The starting design is an 85-residue helical minibinder, modelled against 8-oxo-dGTP diphosphatase from an unclassified Candidatus Pelagibacter. Every structure and binding outcome here is a computed prediction, and none comes from an assay.

Target: MRVGAVAVIFDREGRVLIALRPKEDRWMPAKWALIGGKLNDGESPIQAVIREVEEETTLKIKNPTEFYISKNGEVVYFFTRDYEGNVTLDFEHDDHAWVYPENLTNYDIVPGLIDVVNRAQEVSRMYA

Starting binder: MSFEEEFDEFWELYNELKEKYPGLSFAEVFRILAEENKDKPNLLEKAIKFREDILAEGGAEADEPEFQELIDAIDERIEELEKQQ

This is the structural model for those sequences.
Amino acid sequence: MRVGAVAVIFDREGRVLIALRPKEDRWMPAKWALIGGKLNDGESPIQAVIREVEEETTLKIKNPTEFYISKNGEVVYFFTRDYEGNVTLDFEHDDHAWVYPENLTNYDIVPGLIDVVNRAQEVSRMYA
Amino acid sequence: MSFEEEFDEFWELYNELKEKYPGLSFAEVFRILAEENKDKPNLLEKAIKFREDILAEGGAEADEPEFQELIDAIDERIEELEKQQ
Repeated sequence: MRVGAVAVIFDREGRVLIALRPKEDRWMPAKWALIGGKLNDGESPIQAVIREVEEETTLKIKNPTEFYISKNGEVVYFFTRDYEGNVTLDFEHDDHAWVYPENLTNYDIVPGLIDVVNRAQEVSRMYA
Repeated sequence: MSFEEEFDEFWELYNELKEKYPGLSFAEVFRILAEENKDKPNLLEKAIKFREDILAEGGAEADEPEFQELIDAIDERIEELEKQQ
């Protein structure tokens, strides 16, 4: 049932990590997106999101919190403020940025990204 | 030709069709792609893997109407192909 997992990663200042899809990407090339990917066989969404973040950015996220599931039930969304390391991108991204959520409209972002980040902020404030 | 080479060509054709028909929706382009590939081997397997790639790439956009329309078009075609087996 679950196919994908996505991470909203906040730094100490409350900026969110976004990454630029390469110009050669097959889907929505050259747009800024959240970090995530497909579940491997037998993998839980939380295992997948931890693995995908480390593979794509070298960050080791800690204690990600599930906050949303897509309407069709196939994509699971996590947020965290707790990570180790610095961003080093793999071949799947051309650039990265830490962006205050109110400034996301300054980037050519994939549709739905702001809504996902806003949901993460709302939930994180209730539990903080 | 390997499945992976066939699948890579499937993606290339999708994006070529998007460029050729810039006014069509993602779903409409997929329907053309599937029709052009109806007599090629492994169309069912390619459609399933294409669906998986789109969902994995489309994390933040999963609830967007144009994205949902694409997934629905792919599912419709998968159902048709499964009935033919």

The binder's Trp11, Phe26, Ile54, Phe67 and Leu70 gather around the target's Trp27. Its third helix forms salt bridges with the target's Lys38 and Glu74, and the following loop lies along the target's Tyr77, Pro111 and Leu113. Each mutant is compared with the working design, the best binder so far.

Would E57D with E61R be predicted to bind better or worse than the starting design? The binder's Glu57 packs on the target's Trp27 near Asp25, while Glu61 salt-bridges the target's Arg21 and hydrogen-bonds to Trp27. The prediction is far worse, with no reliable pose. Arginine at 61 would face another positive charge, a plausible cause, though the shortening at 57 may contribute.

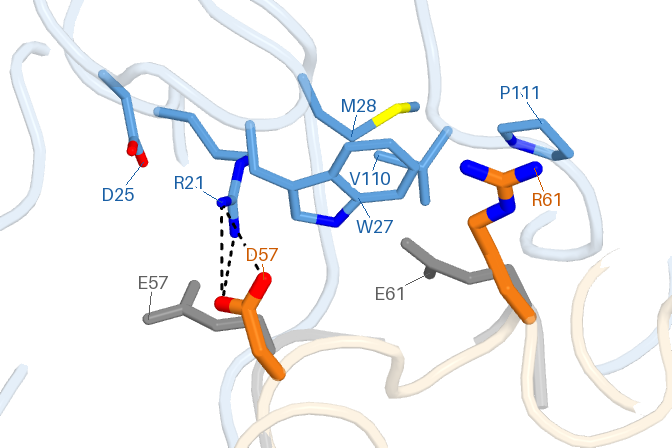
E61R and E57D near the target's Arg21, Asp25 and Trp27, with old side chains gray, new ones orange and target residues blue. Dashes in these pictures mark polar contacts in a single prediction; a bond that most other predictions lack is treated as absent in the text.

Imagine a mutant carrying D8G and R51G, where the binder's Asp8 pairs with the target's Arg26 and its Arg51 with the target's Glu74. How would its computed affinity compare? Predicted affinity is much lower, and the model cannot place the binder with confidence. Both salt bridges become impossible, and glycine may also loosen the two helices.

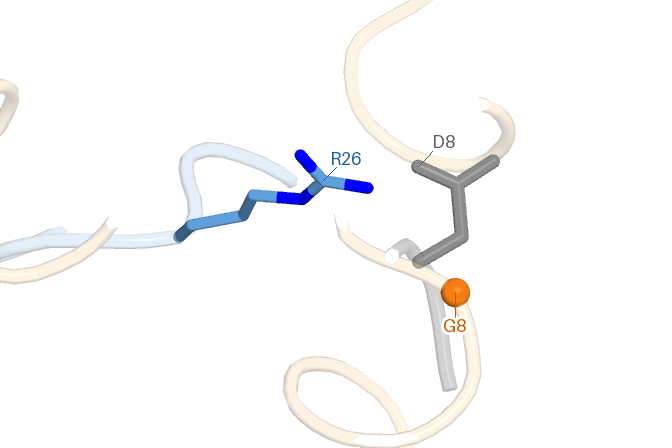
D8G beside the target's Arg26, with the mutant laid onto the earlier pose.

What verdict would you give D8Q with F26E? Asp8 again gives up its charge, and the binder's Phe26 packs on the target's Trp27 and Met28. The computed verdict is neutral. Gln8 makes no lasting contact and Glu26 only grazes Trp27, but the binder's Asp53 picks up the target's Arg26. That replacement bridge may explain why Asp8 can be spared.

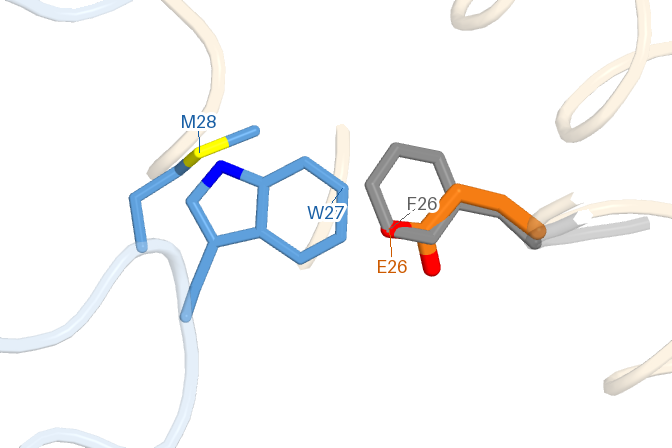
F26E beside the target's Trp27 and Met28.

Are A60V and Q68I expected to make a better or a worse binder? The binder's Ala60 rests on the target's Leu113, and its Gln68 brushes the target's Lys71. They make a far worse one, by prediction. Val60 packs on the target's Val6 and Leu34 instead, and Ile68 has no steady partner. The binder's Asn15 and Glu61 lose their bonds to the target's Arg26 and Arg21, suggesting a shifted fit that cannot be pinned on either mutation.

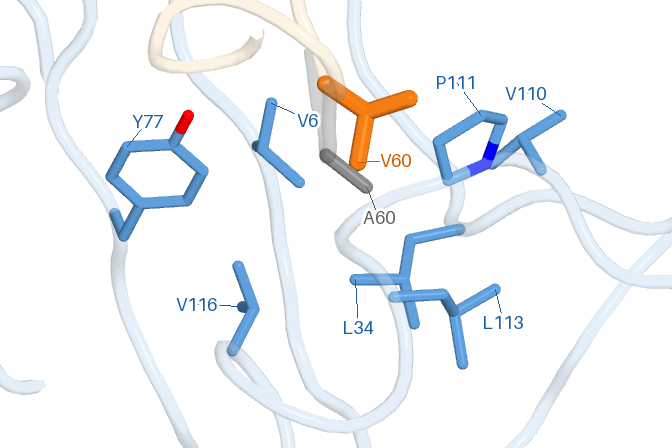
A60V among the target's Val6, Leu34, Val110 and Leu113.

True or false: D8Q with A60L, replacing the partners of the target's Arg26 and Leu113, would outperform the working design? False: it is predicted to fall far short, with no dependable pose. Since D8Q was tolerated in another pairing, suspicion falls on leucine, which may be too long for the space at 60.

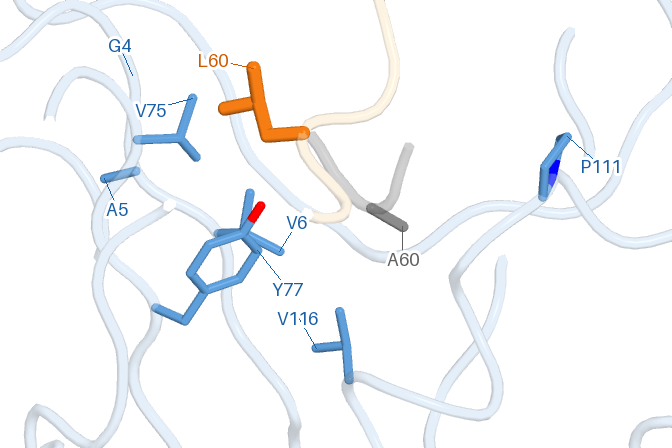
A60L near the target's Val6, Val75 and Tyr77, with the mutant laid onto the earlier pose.

Would F26I with R51E be expected to bind better or worse? The old residues touch the target's Trp27 and Met28, and its Glu74, respectively. Modelled binding is far worse. Ile26 hardly reaches Trp27, and Glu51 holds no contact. Losing the ring at 26 was tolerated before, so the likelier cause is an acid replacing the partner of the acidic Glu74.

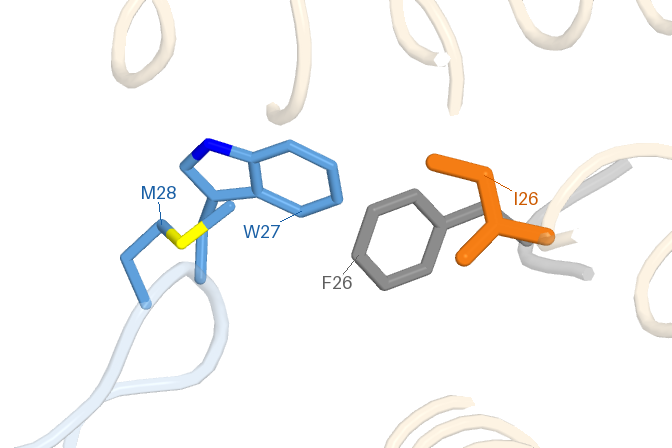
F26I next to the target's Trp27 and Met28.

Picture E57K, G59A and A60V together. The binder's Glu57 sits near the target's like-charged Asp25, Gly59 bonds through its backbone to the target's Tyr77, and Ala60 touches Leu113. How would modelled affinity compare? It is predicted to be higher, and this mutant becomes the working design.

Lys57 salt-bridges Asp25, Ala59 keeps its backbone bond and adds packing on the target's Val75, and Val60 nestles against the target's Leu34, Val110 and Leu113. Turning repulsion into attraction and filling nonpolar space could both help. Valine at 60 also appeared in a much poorer mutant, so the credit belongs to the combination.

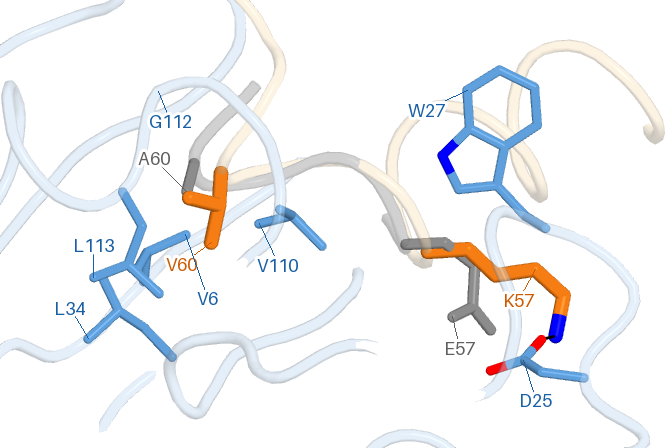
A60V and E57K with the target's Asp25, Leu34, Val110 and Leu113.

What is your verdict on E52T with L55I? The binder's Glu52 salt-bridges the target's Lys38, and Leu55 packs on the target's Val3. The prediction is favourable, and both mutations are carried forward. Thr52 now packs on Lys38 and Ile55 stays on Val3. That salt bridge appears dispensable, but the contacts do not explain the gain.

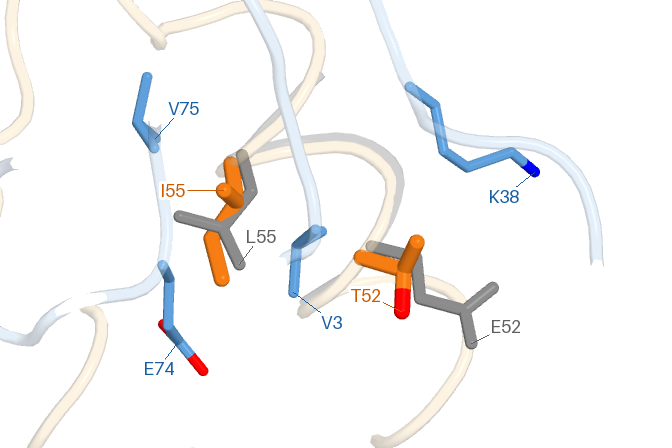
L55I and E52T beside the target's Val3 and Lys38.

Are F7Y and I48K predicted to improve the binder or weaken it? Its Phe7 skims the target's Arg26, and Ile48 has no steady target contact. Predicted binding is far weaker. Tyr7 packs on Arg26, but the binder's Asn15 and Lys57 lose their hold on that residue. Lys48 finds no partner, and might instead disturb the binder's own helical packing.

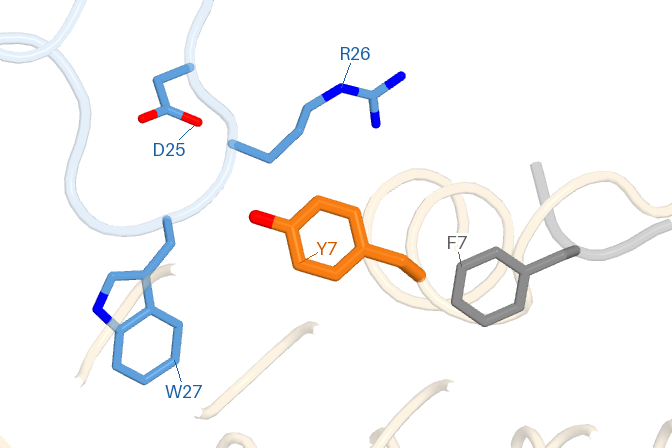
F7Y near the target's Asp25, Arg26 and Trp27, with the earlier binder laid onto the new pose.

True or false: F7Y, D53E and E61Q together would beat the working design? The binder's Phe7 and Asp53 lightly touch the target's Arg26, and Glu61 bonds to the target's Arg21 and Trp27. False: the two are predicted to tie. Tyr7 remains marginal and Glu53 salt-bridges Arg26. Gln61 gives up the Arg21 bridge but keeps the Trp27 hydrogen bond and adds packing, so gains and losses may cancel. The tie also makes I48K the stronger suspect in the previous mutant.

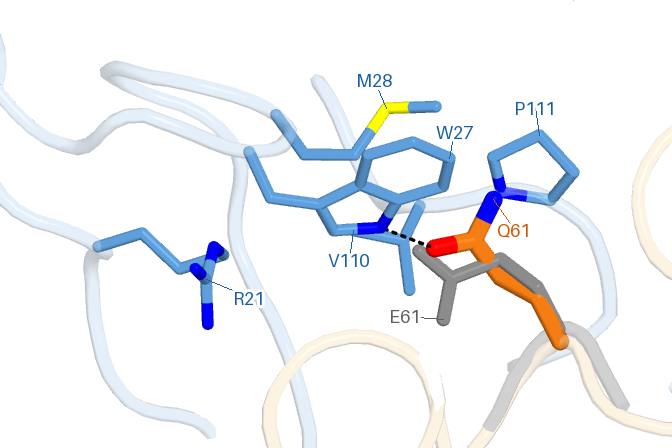
E61Q among the target's Arg21, Trp27, Met28 and Pro111.

Would F26D with E36L be predicted to bind better or worse? The binder's Phe26 rests on the target's Trp27, while Glu36 makes no regular contact. Neither: computed binding is about the same. Asp26 scarcely meets Trp27, and Leu36 stays out of the interface. As with glutamate, the result suggests that the ring at 26 contributes little.

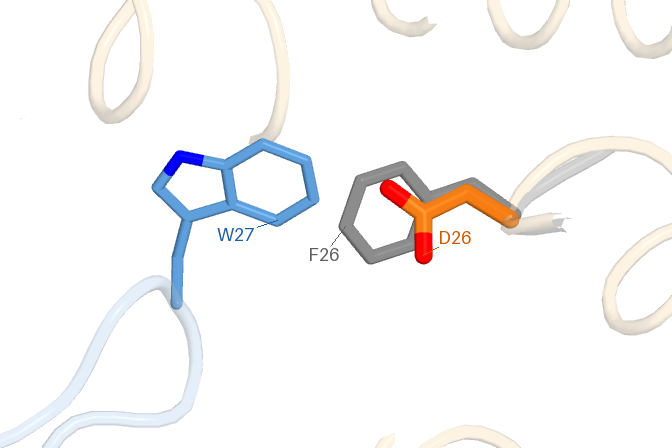
F26D beside the target's Trp27.

Suppose F26Y and F67L replace two binder phenylalanines that pack on the target's Trp27. How would predicted affinity compare? The model puts it lower. Tyr26 packs on the target's Trp27 and Met28, but Leu67 only just reaches Trp27, and the binder's Ala59 loses the target's Val75 and Tyr77. The ring at 67 may help seat the loop, although tyrosine's part cannot be separated.

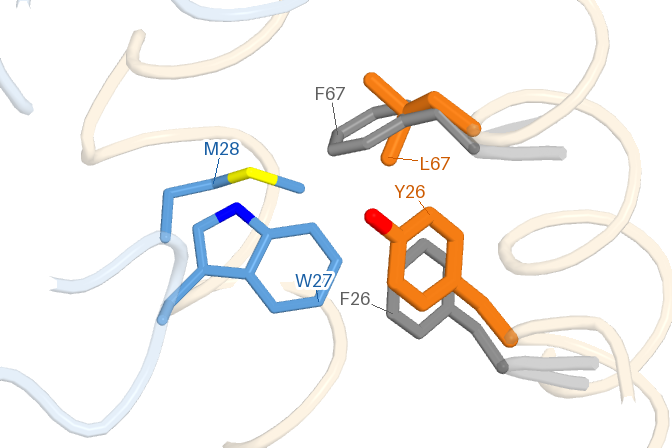
F26Y and F67L around the target's Trp27 and Met28.

How would you judge A47L with E61Q? The binder's Ala47 has no steady target contact, while Glu61 salt-bridges the target's Arg21 and hydrogen-bonds to Trp27. Computed binding goes up, and this becomes the working design.

Gln61 keeps the hydrogen bond and packs on the target's Trp27, Met28, Val110 and Pro111, a largely nonpolar setting that may suit a neutral amide. Leu47 makes no lasting target contact but could firm up the binder's fold. E61Q only tied in different company, so it cannot take sole credit.

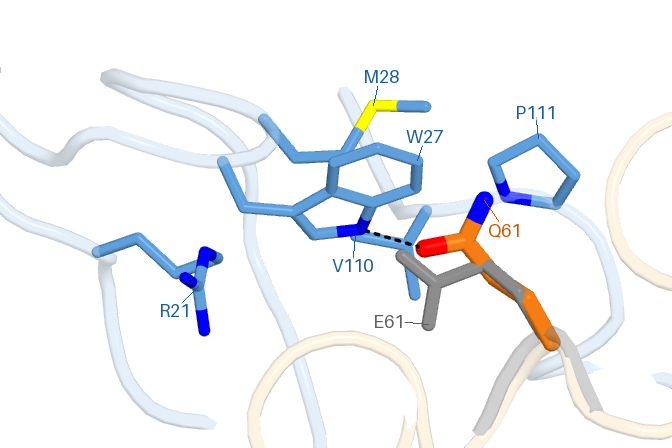
E61Q with the target's Trp27, Met28, Val110 and Pro111.

Are Y14F, D63N and Q68M expected to make a better or a worse binder? The binder's Tyr14 and Gln68 graze the target's Trp27 and Lys71, respectively, and Asp63 hydrogen-bonds to the target's Tyr68 and the Lys71 backbone. Neither: it is predicted to stay comparable. Phe14 and Met68 pack more closely on their neighbours, and Asn63 keeps both hydrogen bonds, which suggests that those bonds matter more than the charge.

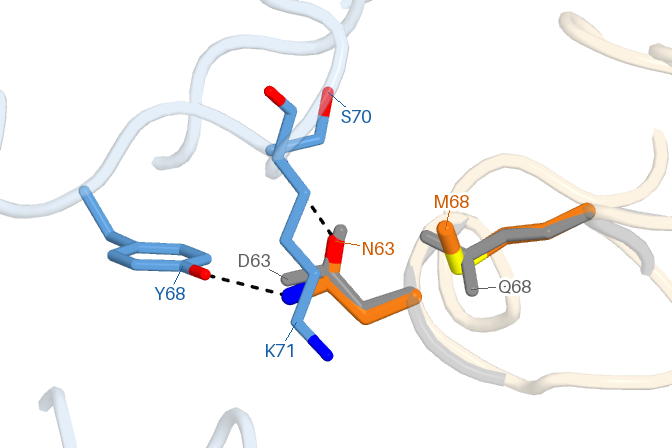
D63N and Q68M near the target's Tyr68, Ser70 and Lys71.

True or false: D8A, F26Y and R51I would outperform the working design? The old residues engage the target's Arg26, its Trp27 and Met28, and its Glu74, in that order. False: the mutant is predicted to underperform badly, and no trustworthy pose emerges. Every replacement of Arg51 has accompanied a large drop, which points to its bridge with Glu74, though it was never changed alone.

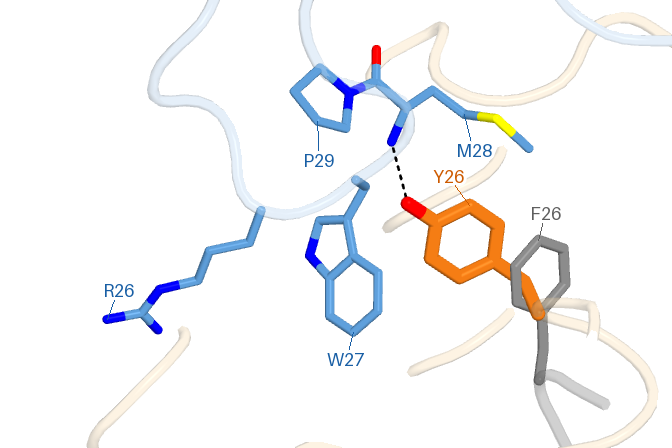
F26Y near the target's Arg26, Trp27 and Met28, with the mutant laid onto the earlier pose.

Would a mutant with A56K, V60F and F67W be expected to bind better or worse? The binder's Ala56 packs on the target's Lys38, Val60 sits among the target's Val6, Leu34, Val110 and Leu113, and Phe67 meets Trp27. Far worse, the model predicts. Lys56 only brushes the like-charged Lys38, while Trp67 stays on Trp27. Phe60 touches the target's Ala33 and Val110 but loses valine's other partners. Like leucine, it may be too large, though all three mutations add bulk.

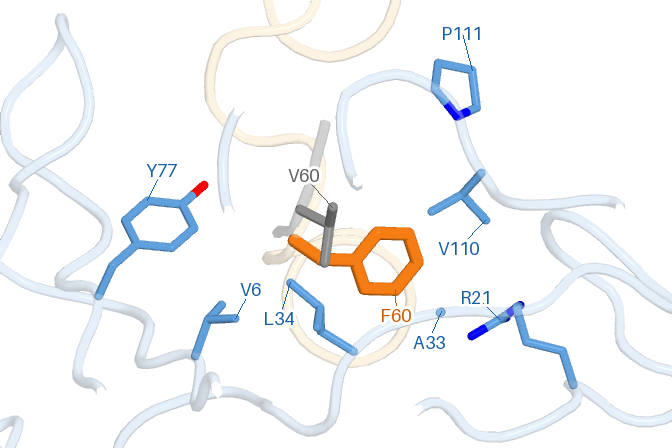
V60F among the target's Val6, Ala33, Leu34 and Val110.

The best design overall carries A47L, E52T, L55I, E57K, G59A, A60V and E61Q. It is predicted to bind far better than the start, with a confidently modelled interface.

Final binder: MSFEEEFDEFWELYNELKEKYPGLSFAEVFRILAEENKDKPNLLEKLIKFRTDIIAKGAVQADEPEFQELIDAIDERIEELEKQQ

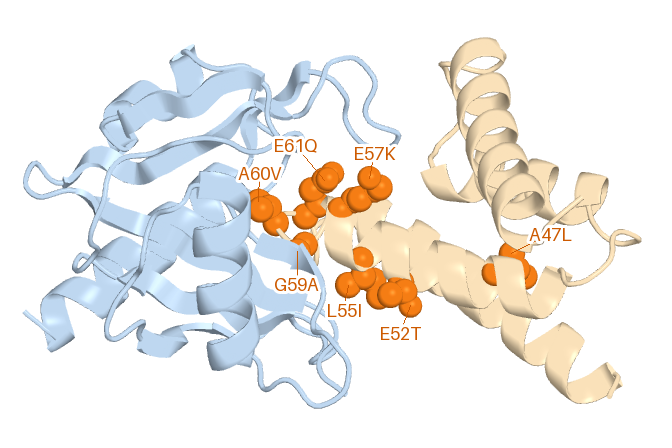
The final complex, with the target pale blue, the binder pale orange and the side chains that differ from the start as orange spheres.

For this target, the predictions favor a binder that surrounds Trp27 with nonpolar side chains, including Ile54, Phe67 and Leu70, and fits its loop closely to the neighbouring surface. That loop does best with alanine at 59 against the target's Val75, valine at 60 in the hollow by Leu34 and Leu113, and glutamine at 61 bonded to Trp27. Aspartate or asparagine serves at 63, facing the target's Tyr68 and Lys71. Positive charges are favored opposite the target's acids, with Arg51 at Glu74 and Lys57 at Asp25.

The binder's Phe26 and the salt bridges from its positions 8, 52 and 61 appear negotiable. The predictions weigh against replacing Arg51 or Phe67, going larger than valine at 60, and putting a positive charge at 48, 56 or 61. Because the mutations always came in groups, each of these preferences remains an inference.